# Shaping a minibinder for FliJ

The target is the flagellar protein FliJ from Acidihalobacter.

Target sequence: MSTRRADRLKPVQLQAARNAEAAAIQLAELSRAVEAARVRLSELRDWEQEYAQRMQEGTMNMGDLLDYRLFLQRLSDAGQAQQRVLQEAESAFQSGRTNWLELRARQEALSQVVLRYQQEAQTEAARREQRDADEFASSSARRRDGGE

Starting minibinder: PTPEDKALIREYEKELEQIVKDFKSGIGQRKVIRRLGAFMMRILESPKSVVLVDVLLEAPRQYKKMVEALQ

Here is the predicted structure of the unmutated complex.
């Protein structure tokens, strides 16, 4: 009975393990996306600061002053857009982490059930072997006593 | 990113590479610097500027090198 239950659950356990592994792989990709977005935002902000300082010092050689104001505004806009990209990547990472933890918990729970059924099957098999050995010994003794 | 986005990124990368090559030729270097400035502004005004962010980050590094080389 327990062997049959363990066998029926084994494919479900294996699929749960594959699902958890796939989620872990995706989570690693999401982590790399967060890091990439952080680096890009930091570099955009550094560049924005460098240009703003050059404009304040009057050392920029880019022509018309109105062009500088427009350029800095567009650069600030790009930083804001990249900040939204970072926020989206962070949100996706948190969702992926939650999903991975749920799949891992399911995998662990199924593994415990399969292990329990396997242990019950081993116990039942051992009891059956003992009964069969006892019955064989009793039958052999009766045949020997009953003569030929 | 979509295949169209990847193609667009490669197109802009090639244009930046050509601008750097033209500067290293030594011919019309001030004109090439103005061309790079216009290139950066074109990316910043593009609706695809987020997709082009890595090109956008490389261009000012090249601009600084070019300006310093002419001083």
């Amino acid at each position: 009975m327990s062997t049959r239950r363990a066998d029926r659950l084994k494919p479900v356990q294996l699929q749960a393990a594959r699902n958890a592994e796939a989620a872990a792989i995706q989570l690693a990709e999401l982590s790399r996306a967060v890091e990439a977005a952080r680096v890009r935002l930091s570099e955009l902000r550094d560049w924005e600061q460098e240009y703003a300082q050059r404009m304040q010092e009057g050392t920029m050689n880019m022509g018309d002053l109105l062009d500088y104001r427009l350029f800095l505004q567009r650069l600030s806009d790009a930083g804001q857009a990249q900040q939204r990209v970072l926020q989206e990547a962070e949100s996706a990472f948190q969702s992926g982490r939650t999903n991975w933890l749920e799949l891992r918990a399911r995998q662990e729970a199924l593994s415990q059930v399969v292990l329990r059924y396997q242990q019950e099957a081993q116990t039942e098999a051992a009891r059956r072997e003992q009964r069969d050995a006892d019955e064989f010994a009793s039958s052999s003794a009766r045949r020997r006593d009953g003569g030929e | 990113p979509t295949p169209e986005d990847k193609a667009l990124i490669r197109e802009y990368e090639k244009e930046l590479e050509q601008i750097v090559k033209d500067f290293k030729s030594g011919i019309g270097q001030r004109k090439v610097i103005r061309r790079l400035g216009a290139f950066m502004m074109r990316i910043l005004e593009s609706p695809k500027s987020v997709v082009l962010v890595d090109v956008l980050l490389e261009a000012p590094r090249q601009y600084k090198k070019m300006v310093e080389a002419l001083q």

All structures and binding changes here are computed predictions, not laboratory measurements.

## Helix 3 near the target's Val85

What happens when we change the binder's Val50 to Arg?

Result: The mutant ranks worse than the starting design, our first baseline. Arginine keeps valine's contact with the target's Val85 and adds a salt bridge to its Glu88. The binder also shifts, and its Tyr63 meets the target's Tyr51. These gains don't explain the drop, though the shift may carry a cost.

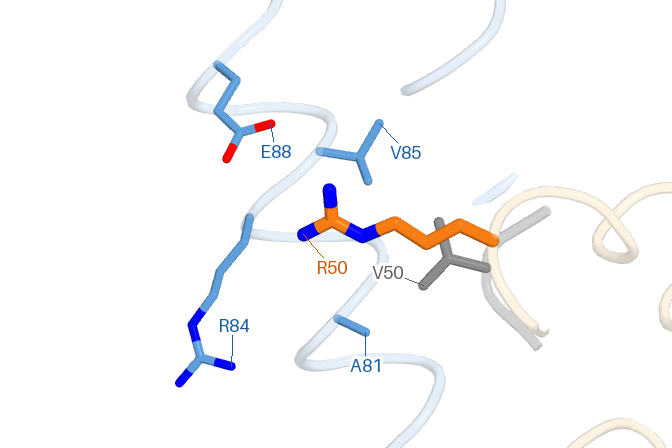
Val50 to Arg, with the old side chain gray, the new one orange, and the target's Ala81, Arg84, Val85 and Glu88 blue. Throughout, dashed lines are the polar contacts of just the one model drawn; the text follows the consensus of the predictions, so the two can differ.

## Helix 2 and the target's Phe71 patch

How does the binder respond to changing Met40 to Glu?

Result: It ranks far worse. Methionine rests against the target's Phe71, while the mutant has no reliably predicted placement. Burying a charge beside an aromatic ring is probably costly.

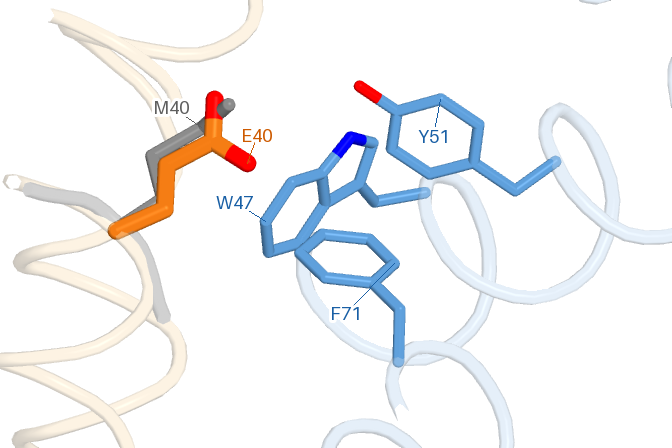
Met40 to Glu, overlaid on the baseline pose beside the target's Trp47, Tyr51 and Phe71.

What about the binder's Met41 to Ala?

Result: The calculation strongly disfavors it. Methionine reaches the target's Leu70, Phe71 and Arg74, and with alanine the complex becomes uncertain. A lone methyl group is likely too short to cover that patch.

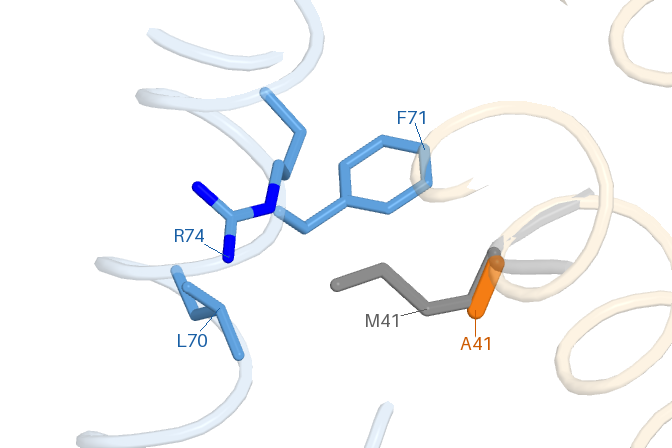
Met41 to Ala, overlaid on the baseline pose near the target's Leu70, Phe71 and Arg74.

What does changing the binder's Glu45 to Pro do?

Result: This mutant underperforms in silico. Glutamate only grazes the target's Arg74, whereas proline sits against it. The binder's Met41 gains contact with target Leu66 and a backbone hydrogen bond to Arg74, and binder Tyr63 reaches target Leu65. Proline's tendency to disrupt helices may outweigh these additions.

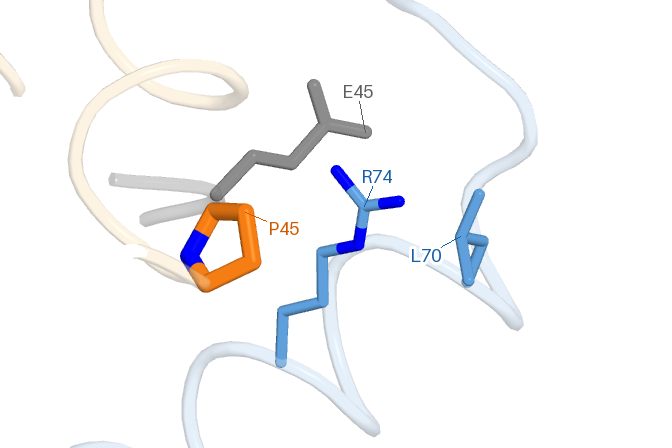
Glu45 to Pro, with the target's Leu70 and Arg74.

And if we change the binder's Met40 to Phe?

Result: The mutant is predicted to bind much more weakly. Methionine's contact with the target's Phe71 gives way to an uncertain binding arrangement. Hydrophobicity alone seems insufficient here, and a flexible chain may fit where a rigid ring cannot.

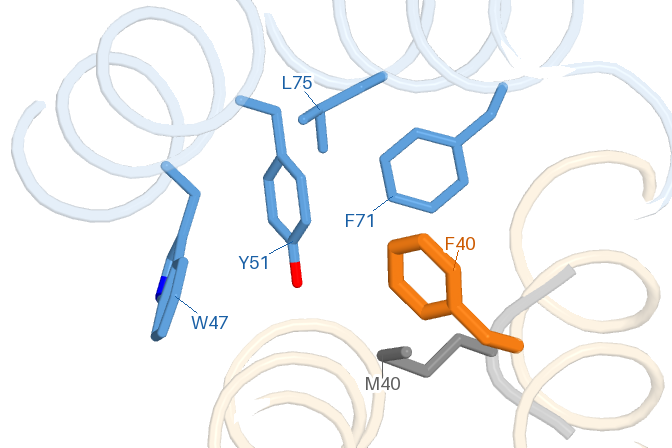
Met40 to Phe among the target's Trp47, Tyr51, Phe71 and Leu75.

## Helix 3 along the target's helices

How does the binder's Leu56 to Ala fare?

Result: It ranks far below the baseline. Leucine lies against the target's Leu44, and the alanine mutant cannot be placed with confidence. Shortening the side chain probably removes useful hydrophobic packing.

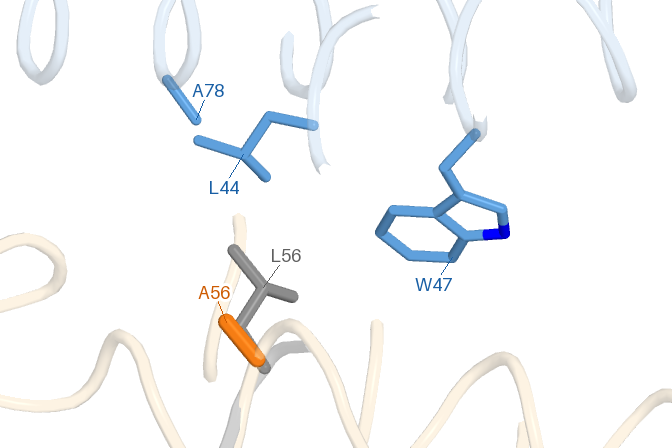
Leu56 to Ala, overlaid on the baseline pose with the target's Leu44, Trp47 and Ala78.

What comes of changing the binder's Ser49 to Lys?

Result: The mutant ranks better and becomes the baseline. Serine has no consistent partner, while lysine reaches the target's Ala78. The gain may come from lysine's long hydrocarbon stem, since no salt bridge appears for its charged tip.

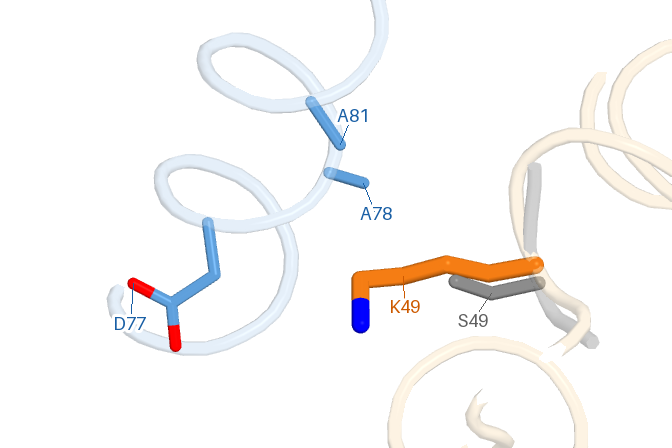
Ser49 to Lys beside the target's Asp77, Ala78 and Ala81.

What about the binder's Leu57 to Lys?

Result: This replacement is strongly disfavored by the calculation. Leucine nestles among the target's Arg40, Glu43 and Leu44, but lysine leaves the complex unresolved. Despite its charged residues, this site probably presents a greasy surface, formed by Leu44 and the stems of the other two.

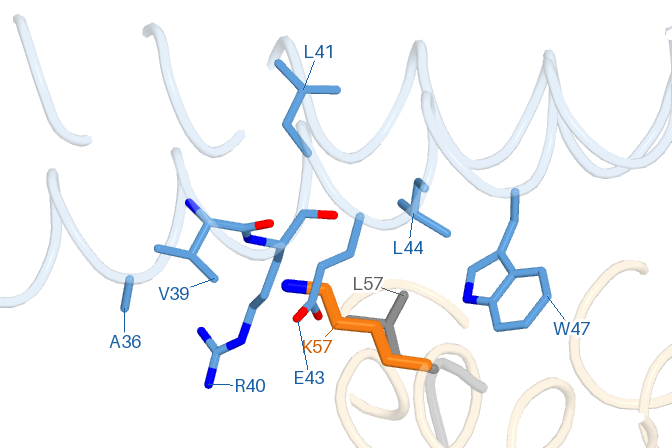
Leu57 to Lys, overlaid on the baseline pose near the target's Arg40, Glu43, Leu44 and Trp47.

What happens if we change the binder's Asp54 to Ala?

Result: Predicted binding is much weaker. Aspartate forms a salt bridge with the target's Arg40. Alanine cannot, and no dependable pose emerges, which suggests that the charge pair helps position the binder.

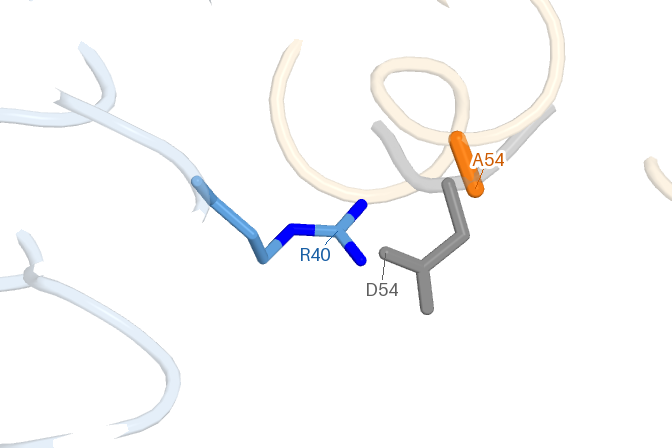
Asp54 to Ala, with the target's Arg40.

And the binder's Asp54 to Trp?

Result: It also ranks far worse, with the binder's placement again in doubt. Neither a small side chain nor a large aromatic one substitutes for aspartate, pointing to its charge pairing with the target's Arg40 as the likely requirement.

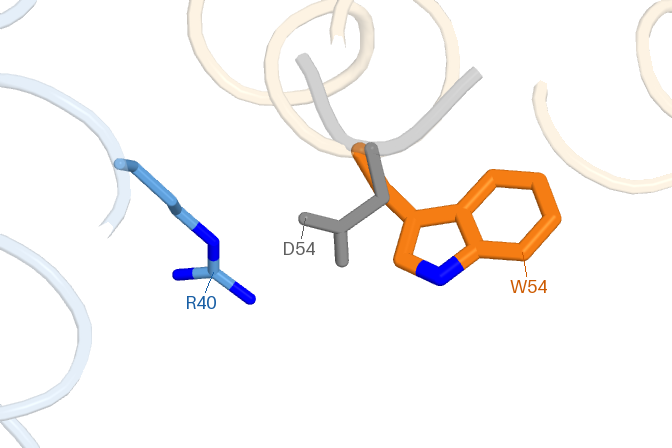
Asp54 to Trp, overlaid on the baseline pose beside the target's Arg40.

How does the binder's Lys49 to Tyr compare?

Result: It underperforms by a wide margin in silico, so Lys49 stays. Tyrosine retains contact with the target's Ala78, adds Ala81 and hydrogen bonds to the backbone of Asp77. Elsewhere, binder Tyr63 meets target Met62, but binder Glu45 loses the salt bridge it makes to target Arg74 in this baseline. That loss may contribute, though the contacts don't fully explain so large a drop.

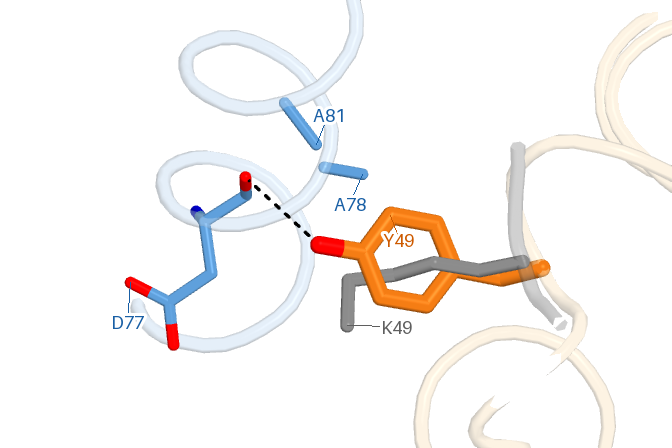
Lys49 to Tyr next to the target's Asp77, Ala78 and Ala81.

What does changing the binder's Pro60 to Leu do?

Result: The mutant is predicted to bind more tightly, and Leu60 joins Lys49 in the baseline. Proline contacts only the target's Trp47. Leucine also reaches Tyr51, Phe71 and Leu75, and both it and the binder's Lys64 gain backbone hydrogen bonds to Tyr51. Binder Glu45 loses its packing against target Arg74. Leucine plausibly fills this aromatic hollow better, and removing proline may also steady the helix.

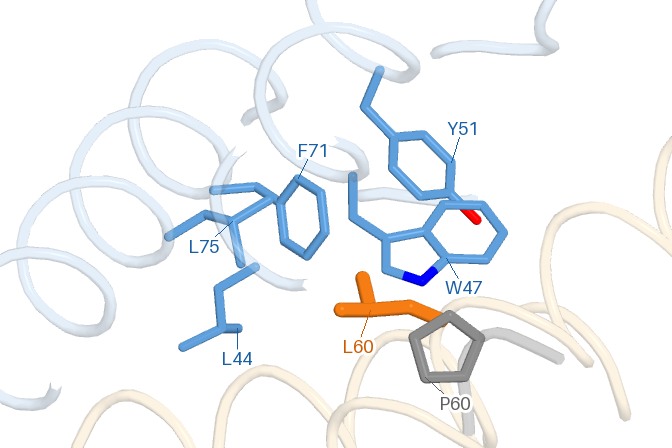
Pro60 to Leu among the target's Leu44, Trp47, Tyr51, Phe71 and Leu75.

What if we change the binder's Leu57 to Ile?

Result: The ranking is about level, and the baseline keeps leucine. Both isomers touch the target's Arg40, Glu43 and Leu44, so the site appears to accept either branching pattern.

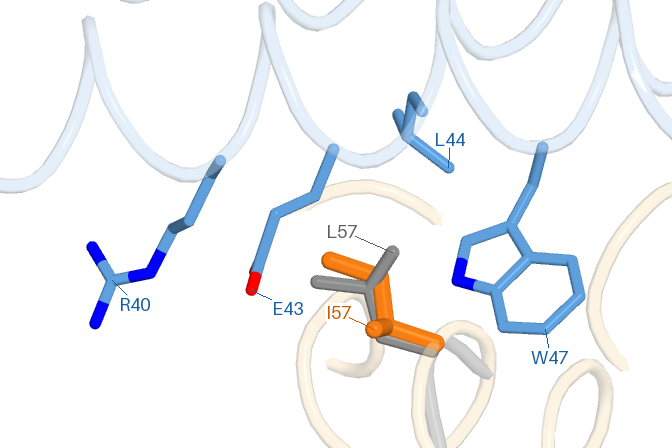
Leu57 to Ile, with the target's Arg40, Glu43, Leu44 and Trp47.

And the binder's Leu57 to Trp?

Result: The calculation heavily disfavors this mutant. Tryptophan keeps contact with the target's Glu43 but trades Arg40 and Leu44 for Trp47. Farther along, the binder's Leu60, Tyr63 and Gln71 lose their respective contacts with the target's Leu75, Met60 and Thr59 backbone. The ring is probably too bulky, disturbing the fit well beyond its own site.

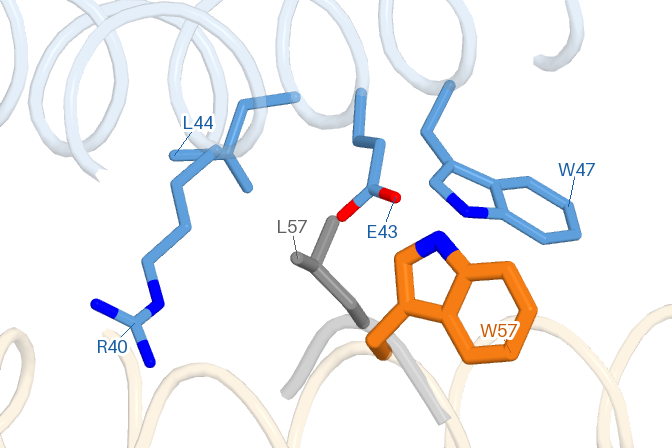
Leu57 to Trp beside the target's Arg40, Glu43, Leu44 and Trp47.

## Charges on either side of the target's loop

How does the binder's Arg30 to Asn fare?

Result: Predicted binding is about unchanged, and Arg30 stays. Arginine forms a salt bridge from helix 2 to the target's Asp64, whereas asparagine finds no lasting partner. Binder Tyr63 also loses touch with target Met60. This bridge seems dispensable, perhaps because the binder's Arg34 can pair with Asp64 too.

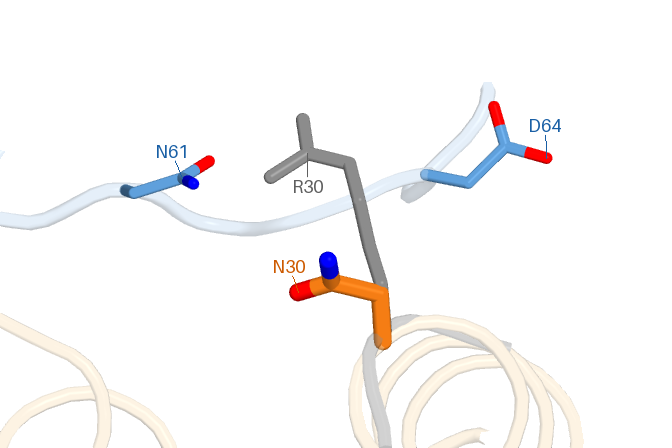
Arg30 to Asn near the target's Asn61 and Asp64.

What comes of changing the binder's Lys64 to Tyr?

Result: It ranks about the same, so lysine is retained. Lysine lies against the target's Trp47 and Arg54 and forms a salt bridge with Glu50, but its charge sits close to the positive Arg54. Tyrosine touches all of these plus Tyr51 and Met60, hydrogen bonds to Glu50 and Arg54, and preserves the backbone bond to Tyr51. Broader packing and relief from repulsion may roughly offset the lost bridge.

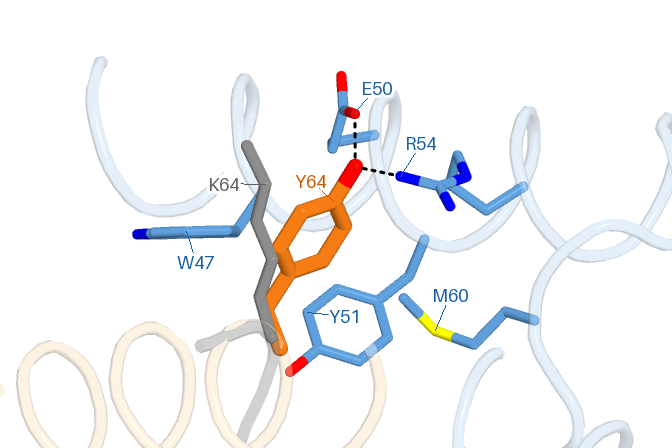
Lys64 to Tyr among the target's Trp47, Glu50, Tyr51, Arg54 and Met60.

## The whole interface

The best design carries Ser49 to Lys and Pro60 to Leu. It ranks far better than the start, and its interface is predicted with confidence.

Final minibinder: PTPEDKALIREYEKELEQIVKDFKSGIGQRKVIRRLGAFMMRILESPKKVVLVDVLLEALRQYKKMVEALQ

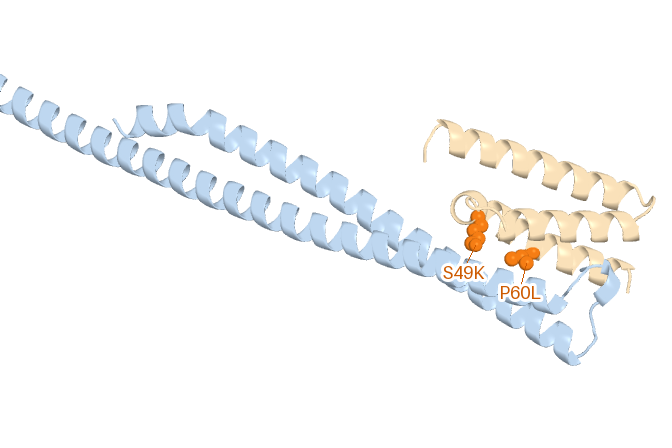
The final complex, with the target pale blue, the binder pale orange, and the binder's Lys49 and Leu60 side chains as orange spheres.

Against FliJ, the predictions favor a hydrophobic core of medium-sized side chains. On binder helix 2, that means methionines at 40 and 41 against the target's Phe71 patch. On helix 3, it means leucine at 56 and leucine or isoleucine at 57 near the target's Leu44, plus leucine at 60 reaching its Trp47, Tyr51, Phe71 and Leu75.

Around that core, the calculation favors the binder's Asp54 opposite target Arg40, and its Lys49 beside target Ala78. Binder positions 30 and 64 look more forgiving, as each gives up a salt bridge with little predicted effect.

The predictions argue against trimming binder positions 41 or 56 to alanine, putting charge at 40 or 57, or removing it at 54. They also disfavor the aromatic replacements tried at 40, 49, 54 and 57, proline at 45 and arginine at 50. Several disfavored mutants gain contacts, so a side chain's size and chemistry appear to matter more than how much of the target it touches.